A nanobody against the sulfur reduction protein DsrE

The starting design is a nanobody that lays all three CDR loops across the helices, strands and loops of bacterial DsrE.

Target: MNTDGKEKLFVVVNASGFNNMGRVKTALMFATVAAGADYRSVLYTVQDGVDIMIKGEIGKHEKCVPGSPSLSRRLNEALDAGVEILCCSQAVKNKGVEKKDLITGVGIAGAMTLIQLTAQARGILTF

Starting nanobody: QVQLVESGGGLVQPGGSLRLSCAASGFIRSVFLIGWYRQAPGKQRELVARFLWRYEIEYADSVKGRFTISGDNAKNTVYLQMNSLKPEDTAVYYCNAERHKPGNYGGIYDYWGQGTQVTVSS

Predicted structure:
């Protein structure tokens, strides 16, 4: 709970996948900015957003665009900043993905976790 | 640099209890995994219990129901409550933390404490 002012939680919810990499990059960027502003920053992925977190999938889809940060770079920046990344357990199950298939350090959490996080958050963004 | 300092080990009789502490300091912002391993004489180091962030806990089968891992984020400290101790639990217990290598989400840095001895004997 943020009523005592000690934990400043910010939550970014991302449903976008490789068919809209611009939104994914924006979600990662704002999660990173929140972490840089000393928020506890959580990126919670649902639906197609889970695909981003599967090992090797970014490399299959991203393209080098001069002057534009790559998806890999945005993910590295988020993780370097301490963004906590979670995948929705139902979406993981629906895609037949196991924990070992996800990028190391990415967690799995249920819908109640998202509700509790957003209820405590000082800010919420969705993509 | 992440620094890990264990405490709380000691000598205890079978059936007894101990609580280990692991205090983390340094650049801990991106630590995503922290937990406990142990190494008995002549054996390989094995997982005991670990957190992934705040959401997932993994226990070795041999300690399920007897050991509980917990954390205090305000103190950057992780605890291992060990109940119903057996002689087989005798080992050096190590705290371990993992974080991503900067700029490489596929790479991992591991950090280890110096260990704390737990001895279970009559």
């Amino acid at each position: 709970m943020n009523t005592d002012g000690k934990e400043k939680l910010f939550v970014v919810v991302n449903a976008s996948g490789f068919n809209n990499m611009g939104r994914v990059k924006t979600a990662l960027m704002f999660a990173t900015v929140a972490a840089g502003a000393d928020y506890r920053s959580v990126l919670y992925t649902v639906q197609d957003g889970v695909d981003i977190m599967i090992k090797g999938e970014i490399g299959k889809h991203e393209k080098c665009v001069p002057g534009s940060p790559s998806l890999s770079r945005r993910l590295n920046e988020a993780l370097d900043a301490g963004v906590e990344i979670l995948c929705c357990s139902q979406a993981v199950k629906n895609k037949g993905v196991e924990k070992k298939d996800l990028i190391t350090g990415v967690g799995i959490a249920g819908a109640m976790t998202l509700i509790q996080l957003t209820a405590q958050a000082r800010g919420i963004l969705t993509f | 640099q992440v620094q890990l300092v264990e405490s709380g080990g000691g000598l205890v009789q079978p059936g007894g209890s101990l609580r280990l502490s692991c205090a983390a300091s340094g650049f801990i912002r991106s630590v995503f995994l922290i937990g406990w391993y142990r190494q008995a004489p002549g054996k390989q180091r094995e997982l005991v219990a670990r957190f992934l962030w705040r959401y997932e806990i993994e226990y070795a089968d041999s300690v399920k129901g007897r050991f509980t891992i917990s954390g205090d984020n305000a103190k950057n400290t992780v605890y291992l409550q060990m109940n119903s101790l057996k002689p087989e639990d005798t080992a050096v217990y190590y705290c371990n933390a993992e974080r991503h290598k900067p700029g490489n989400y596929g790479g991992i840095y591991d950090y280890w404490g110096q260990g704390t001895q737990v001895t279970v004997s009559s």

Numbering runs sequentially along each chain, without an antibody scheme. In CDR1, R29 pairs with target D38. CDR2 meets the charged target residues E7, R40, E84 and K99, while CDR3 rests along the helix bearing target S72 to D80. All three loops converge on target T104 and G105. Structures and binding outcomes alike are computed, and none has been tested by experiment. Each step mutates the baseline, the best design so far.

Step 1. S30A alters a CDR1 serine that grazes target L79, D80 and G82, and Y109E a CDR3 tyrosine with no lasting contact. The pair comes out far behind in the prediction, with no reliable binding mode. Such sparse contacts do not explain the loss.

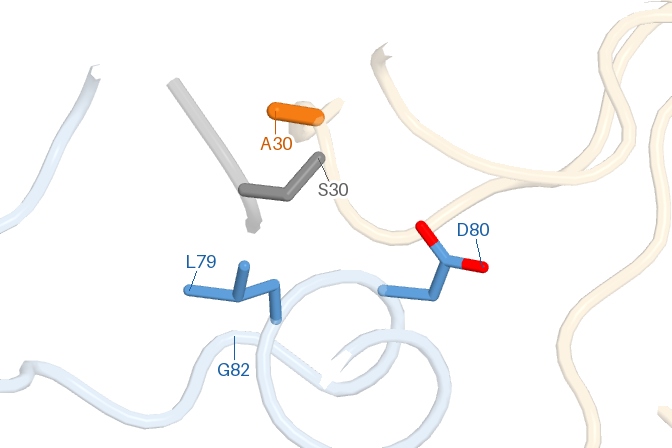
S30A near target L79, D80 and G82, with the old side chain gray, the new one orange and target residues blue. Here and below, any dashes link polar atoms that lie close in one sampled model; only those that persist from model to model count as bonds in the text.

Step 2. S30N changes the same serine, and L52F enlarges a CDR2 leucine lying against target G105. The calculation favors the pair, which becomes the baseline. N30 remains peripheral, but F52 covers target G105, V106 and G107, and binder Y55 and H100 gain packing. Glycines leave backbone exposed, a plausible seat for a flat ring, though neither mutation is tested alone.

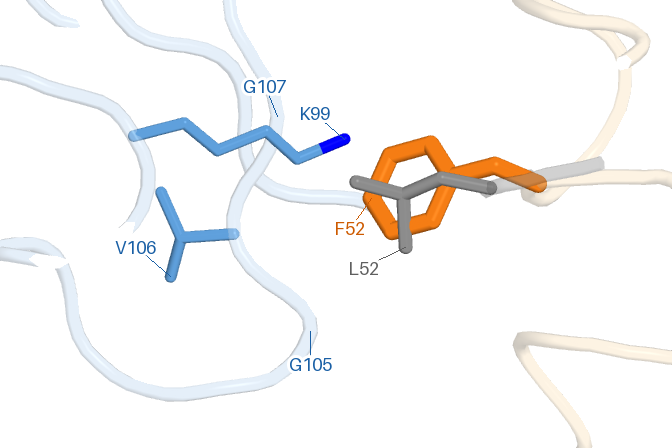
L52F beside target K99, G105, V106 and G107.

Step 3. E56D shortens the salt-bridge partner of target K99. Y105R replaces a tyrosine nestled among target S72, L75, N76 and I103. The predicted effect is strongly negative, and the nanobody finds no dependable placement. Aspartate may fall short of the lysine, or arginine may suit the partly nonpolar patch poorly.

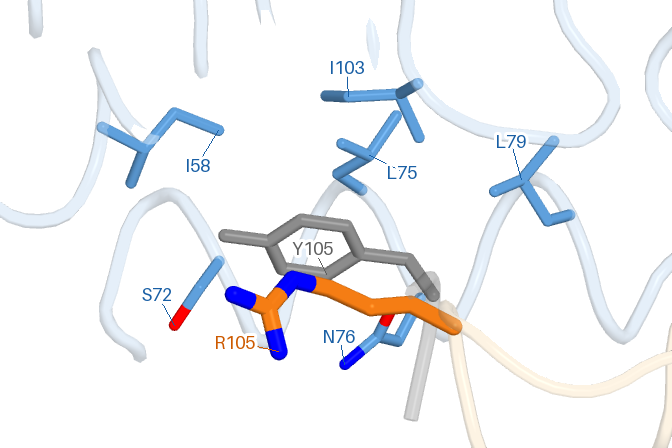
Y105R among target S72, L75, N76 and I103.

Step 4. R54T removes an arginine that pairs with target E7 and lies against the like-charged R40. H100Y enlarges a histidine touching target L79 and G105. Together they are predicted to diminish binding sharply, leaving the pose uncertain. A lost salt bridge or crowding by the tyrosine could be responsible.

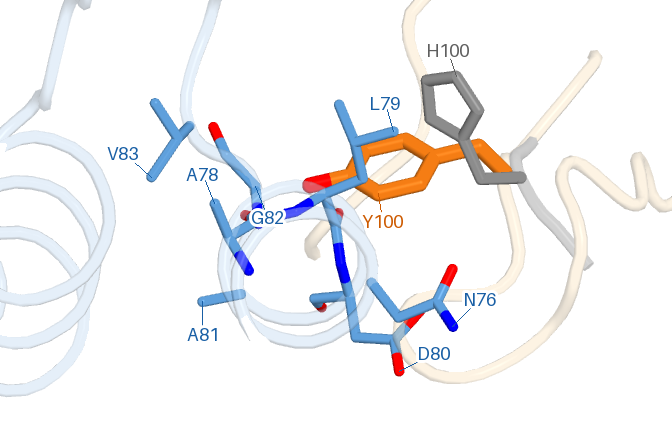
H100Y, overlaid on the baseline pose, near target L79, D80 and V83.

Step 5. P102K replaces a CDR3 proline that only brushes target D80. It comes out behind in the prediction. The lysine leans on D80 without forming a salt bridge, while binder Y55, H100 and Y105 each lose some packing. Proline may help hold the loop's shape in this baseline.

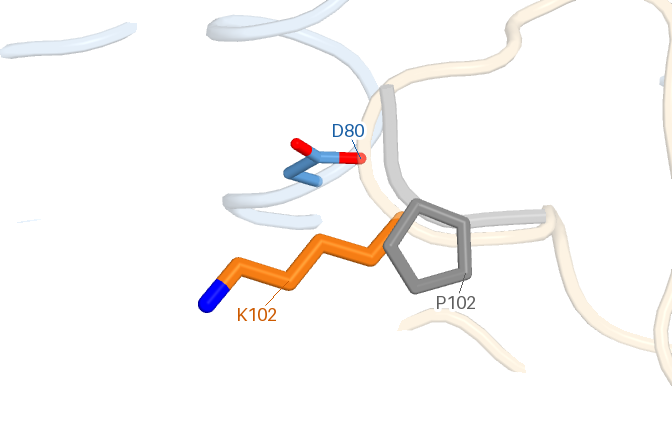
P102K beside target D80.

Step 6. Y105H puts a smaller ring against target S72, L75, N76 and I103. The calculation disfavors it. Histidine keeps these neighbors and hydrogen-bonds to S72, but binder H100 loses touch with target G105. The new bond apparently cannot replace tyrosine's broader surface.

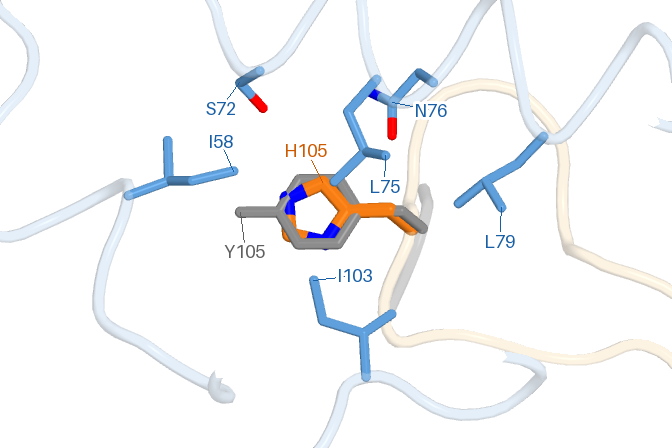
Y105H among target S72, L75, N76 and I103.

Step 7. N30F places a ring at the margin by target L79, D80 and G82. Y55P removes a tyrosine that hydrogen-bonds to target R40 and E84 and rests on L86 and T113. The variant falls far behind in the prediction and has no trustworthy pose. Proline cannot make those side-chain bonds and may distort CDR2, although F30 could contribute.

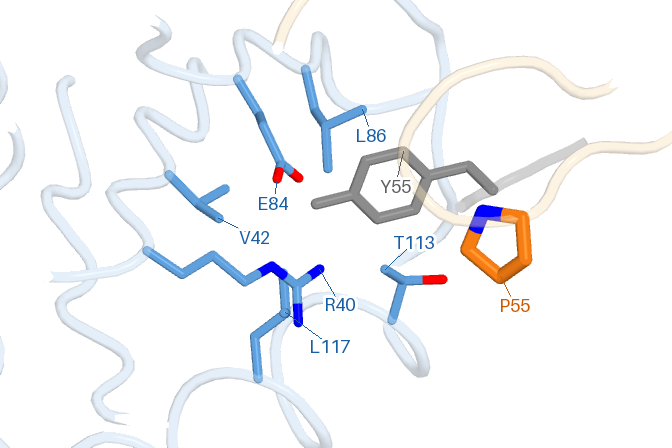
Y55P, overlaid on the baseline pose, near target R40, E84, L86 and T113.

Step 8. P102Y and I108R put larger side chains at binder positions that lightly touch target D80 and T104, respectively. The predicted effect is heavily negative. Both new residues settle against those same partners, so the contacts offer no clear explanation.

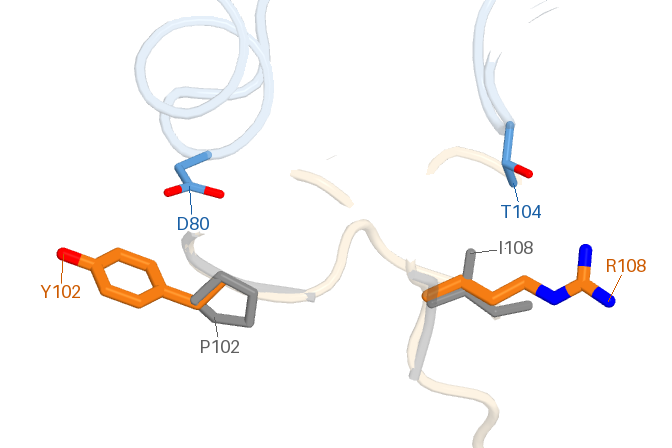
P102Y and I108R with target D80 and T104.

Step 9. Y55F removes the hydroxyl facing target R40 and E84, and Y105R again replaces the ring by target L75 and I103. The calculation strongly disfavors the pair and yields no convincing complex. Sharing Y105R with step 3 casts suspicion on the arginine, but the missing hydroxyl may also matter.

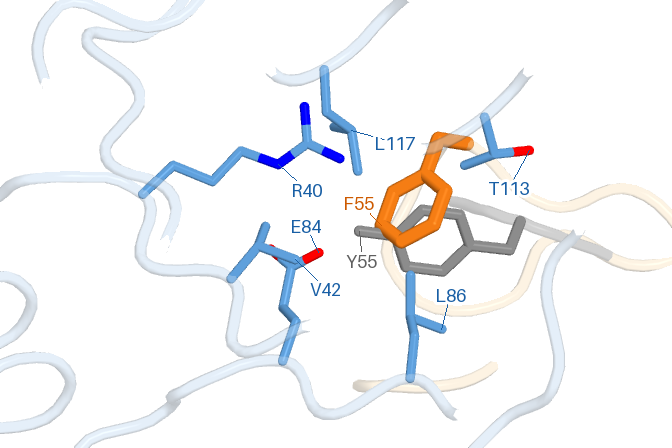
Y55F facing target R40, E84 and L86.

Step 10. F52Q exchanges the ring over target G105 to G107 for an amide. This is predicted to diminish binding. Glutamine hydrogen-bonds to target K99 and the V106 backbone, but the ring's packing disappears and binder Y55 loses its hold on target E84. Broad nonpolar cover seems more useful here than added polar bonds.

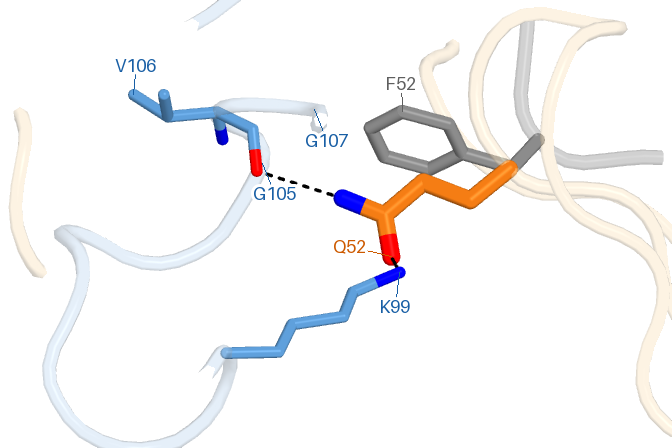
F52Q beside target K99, G105, V106 and G107.

Step 11. F32W enlarges a CDR1 ring resting on target T104 and G105, and Y55G strips away the side chain that engages target R40, E84 and L86. The pair lands far behind in the prediction, with its placement unresolved. Glycine probably leaves a gap, and tryptophan may be too bulky.

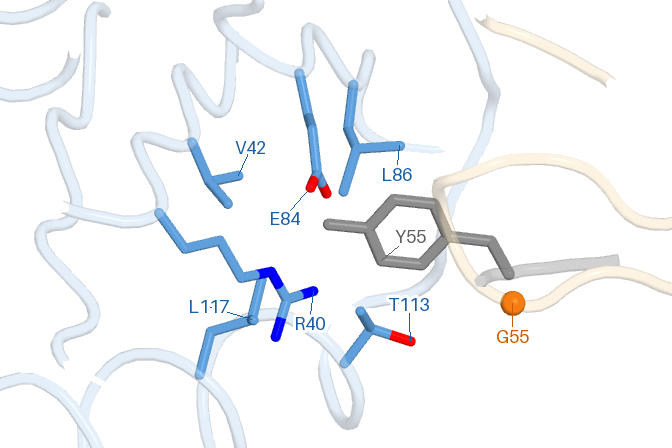
Y55G, overlaid on the baseline pose, near target R40, E84 and L86.

Step 12. R29H replaces an arginine that pairs with target D38, hydrogen-bonds to the A35 and A81 backbone and touches G82. The mutation is predicted to boost binding and joins the baseline. Histidine bonds to the backbone of target D80 and lies against A81. The salt bridge thus appears dispensable, perhaps because a shorter polar residue finds a nearer partner.

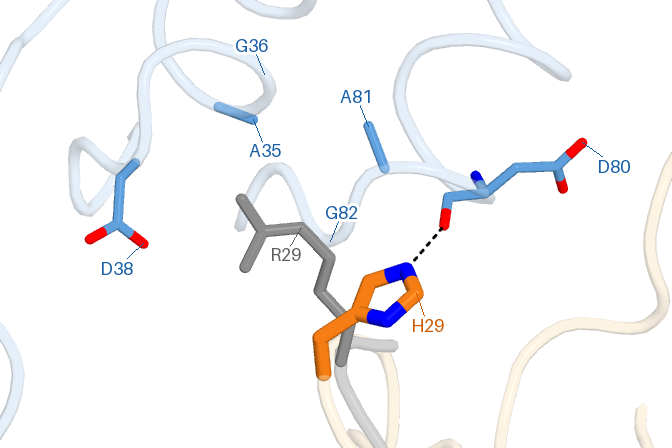
R29H near target A35, D38, D80 and A81.

Step 13. H29R reverses that mutation, giving up the histidine's contacts with target D80 and A81, while Y109E again changes the tyrosine outside the interface. The pair comes out ahead in the prediction and is carried forward. R29 regains target D38 and bonds to the A35 and Y39 backbone. Binder W53 and H100 bond to the backbone of target G105 and T104, and F52 reaches K99, though some packing is lost elsewhere. Only Y109E separates this design from that of step 2, so E109 probably helps indirectly, without a steady contact of its own. The loss in step 1 may therefore reflect S30A or the different background.

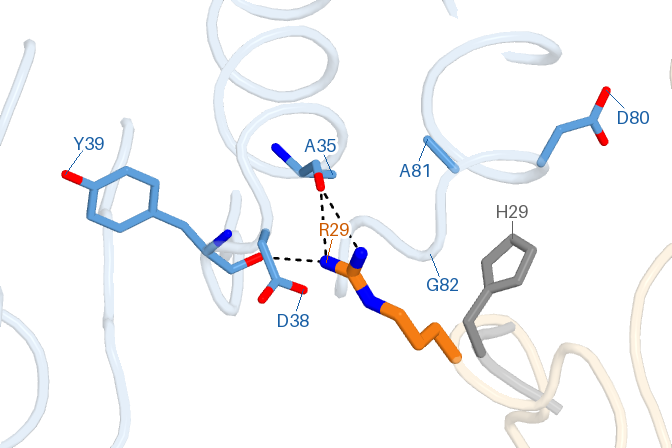
H29R near target A35, D38 and Y39.

Step 14. D110E lengthens a CDR3 acid that has no persistent partner on the target. The prediction is essentially unchanged, and the baseline stays. Glutamate keeps the charge and likewise makes no steady contact.

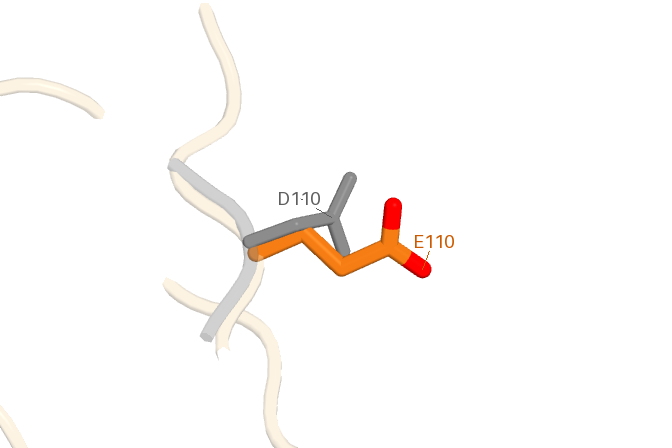
D110E, with no target residue close enough to be drawn.

Step 15. P102K returns on the current baseline, where proline still skims target D80. The predicted effect is about neutral, and the mutation is not kept. Lysine also merely grazes D80. Its cost in step 5 seems to depend on the surrounding sequence.

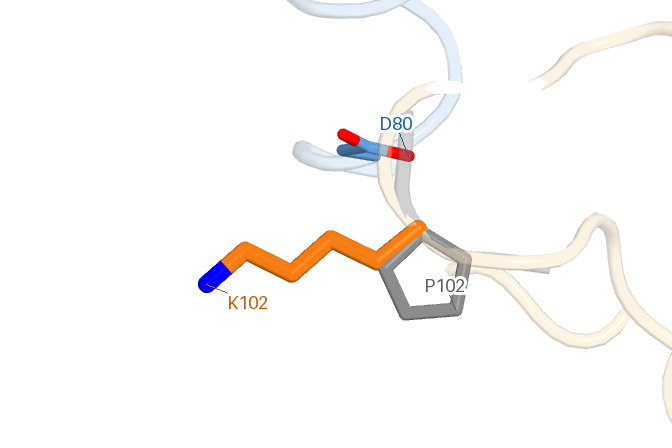
P102K near target D80.

Step 16. R54I removes the salt bridge to target E7, and Y55P the contacts with target R40, E84 and L86. The calculation disfavors them by a wide margin, and no credible pose emerges. Two nonpolar residues likely leave this charged patch without partners.

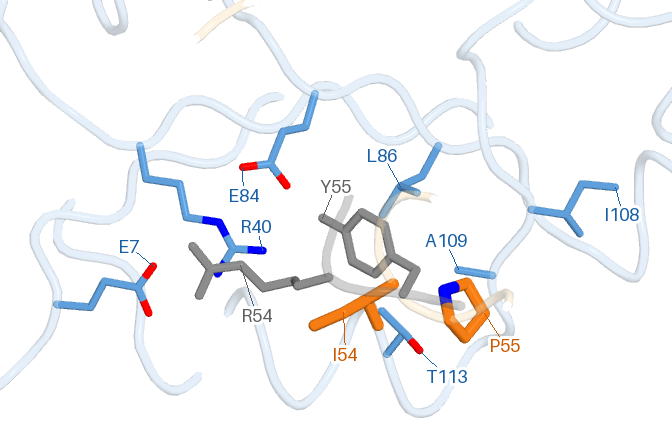
R54I and Y55P near target E7, R40, E84 and L86.

Step 17. R29L replaces the arginine linked to target D38 and the A35 and Y39 backbone. It is predicted to diminish binding greatly, and the complex is no longer well defined. Unlike arginine and histidine, leucine has no side-chain hydrogen-bond donor, which this site appears to need.

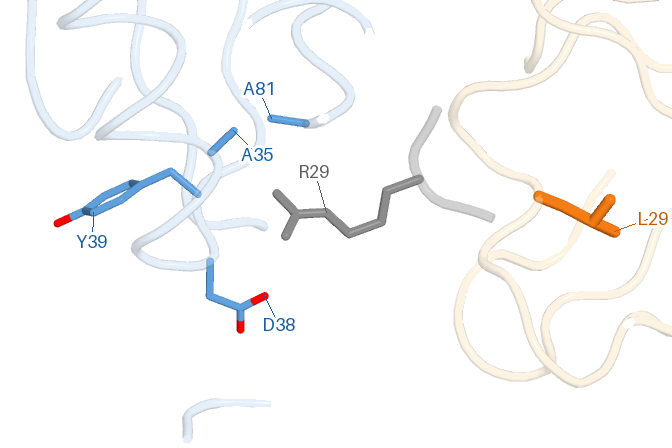
R29L, overlaid on the baseline pose, near target A35, D38 and Y39.

The best design is that of step 13, carrying S30N, L52F and Y109E. It comes out far ahead of the start in the prediction, with a confidently modelled interface.

Final nanobody: QVQLVESGGGLVQPGGSLRLSCAASGFIRNVFLIGWYRQAPGKQRELVARFFWRYEIEYADSVKGRFTISGDNAKNTVYLQMNSLKPEDTAVYYCNAERHKPGNYGGIEDYWGQGTQVTVSS

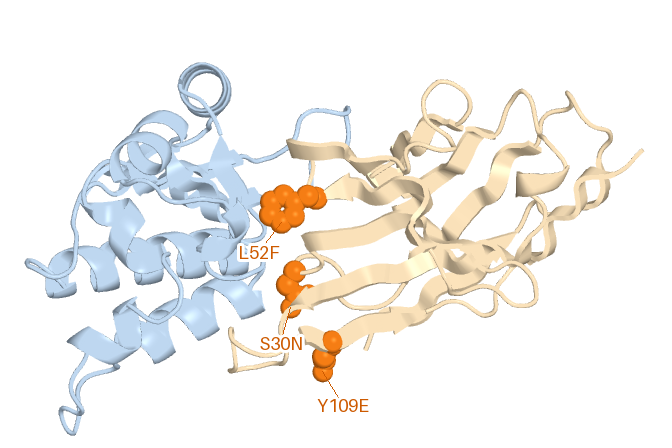
The final complex, with the target pale blue, the binder pale orange and side chains that differ from the start as orange spheres.

For this target, the predictions favor aromatic cover bordered by polar anchors. Binder position 52 suits phenylalanine over target G105 to G107, and position 105 suits tyrosine against target L75 and I103. Position 29 needs a hydrogen-bond donor, either arginine toward target D38 or histidine toward the D80 backbone. The best design also keeps binder R54, Y55 and E56 facing target E7, R40, E84 and K99, and binder F32, W53, H100 and I108 around target T104 and G105. Evidence for these is weaker, since none was mutated alone. At the margin, the favored design has N30 bonding to the backbone of target D80, and E109 outside the interface.

The predictions argue against leucine at binder position 29, trading the rings at 52 or 105 for smaller polar groups, and combinations that remove R54 or Y55. Replacing P102 brings no predicted gain.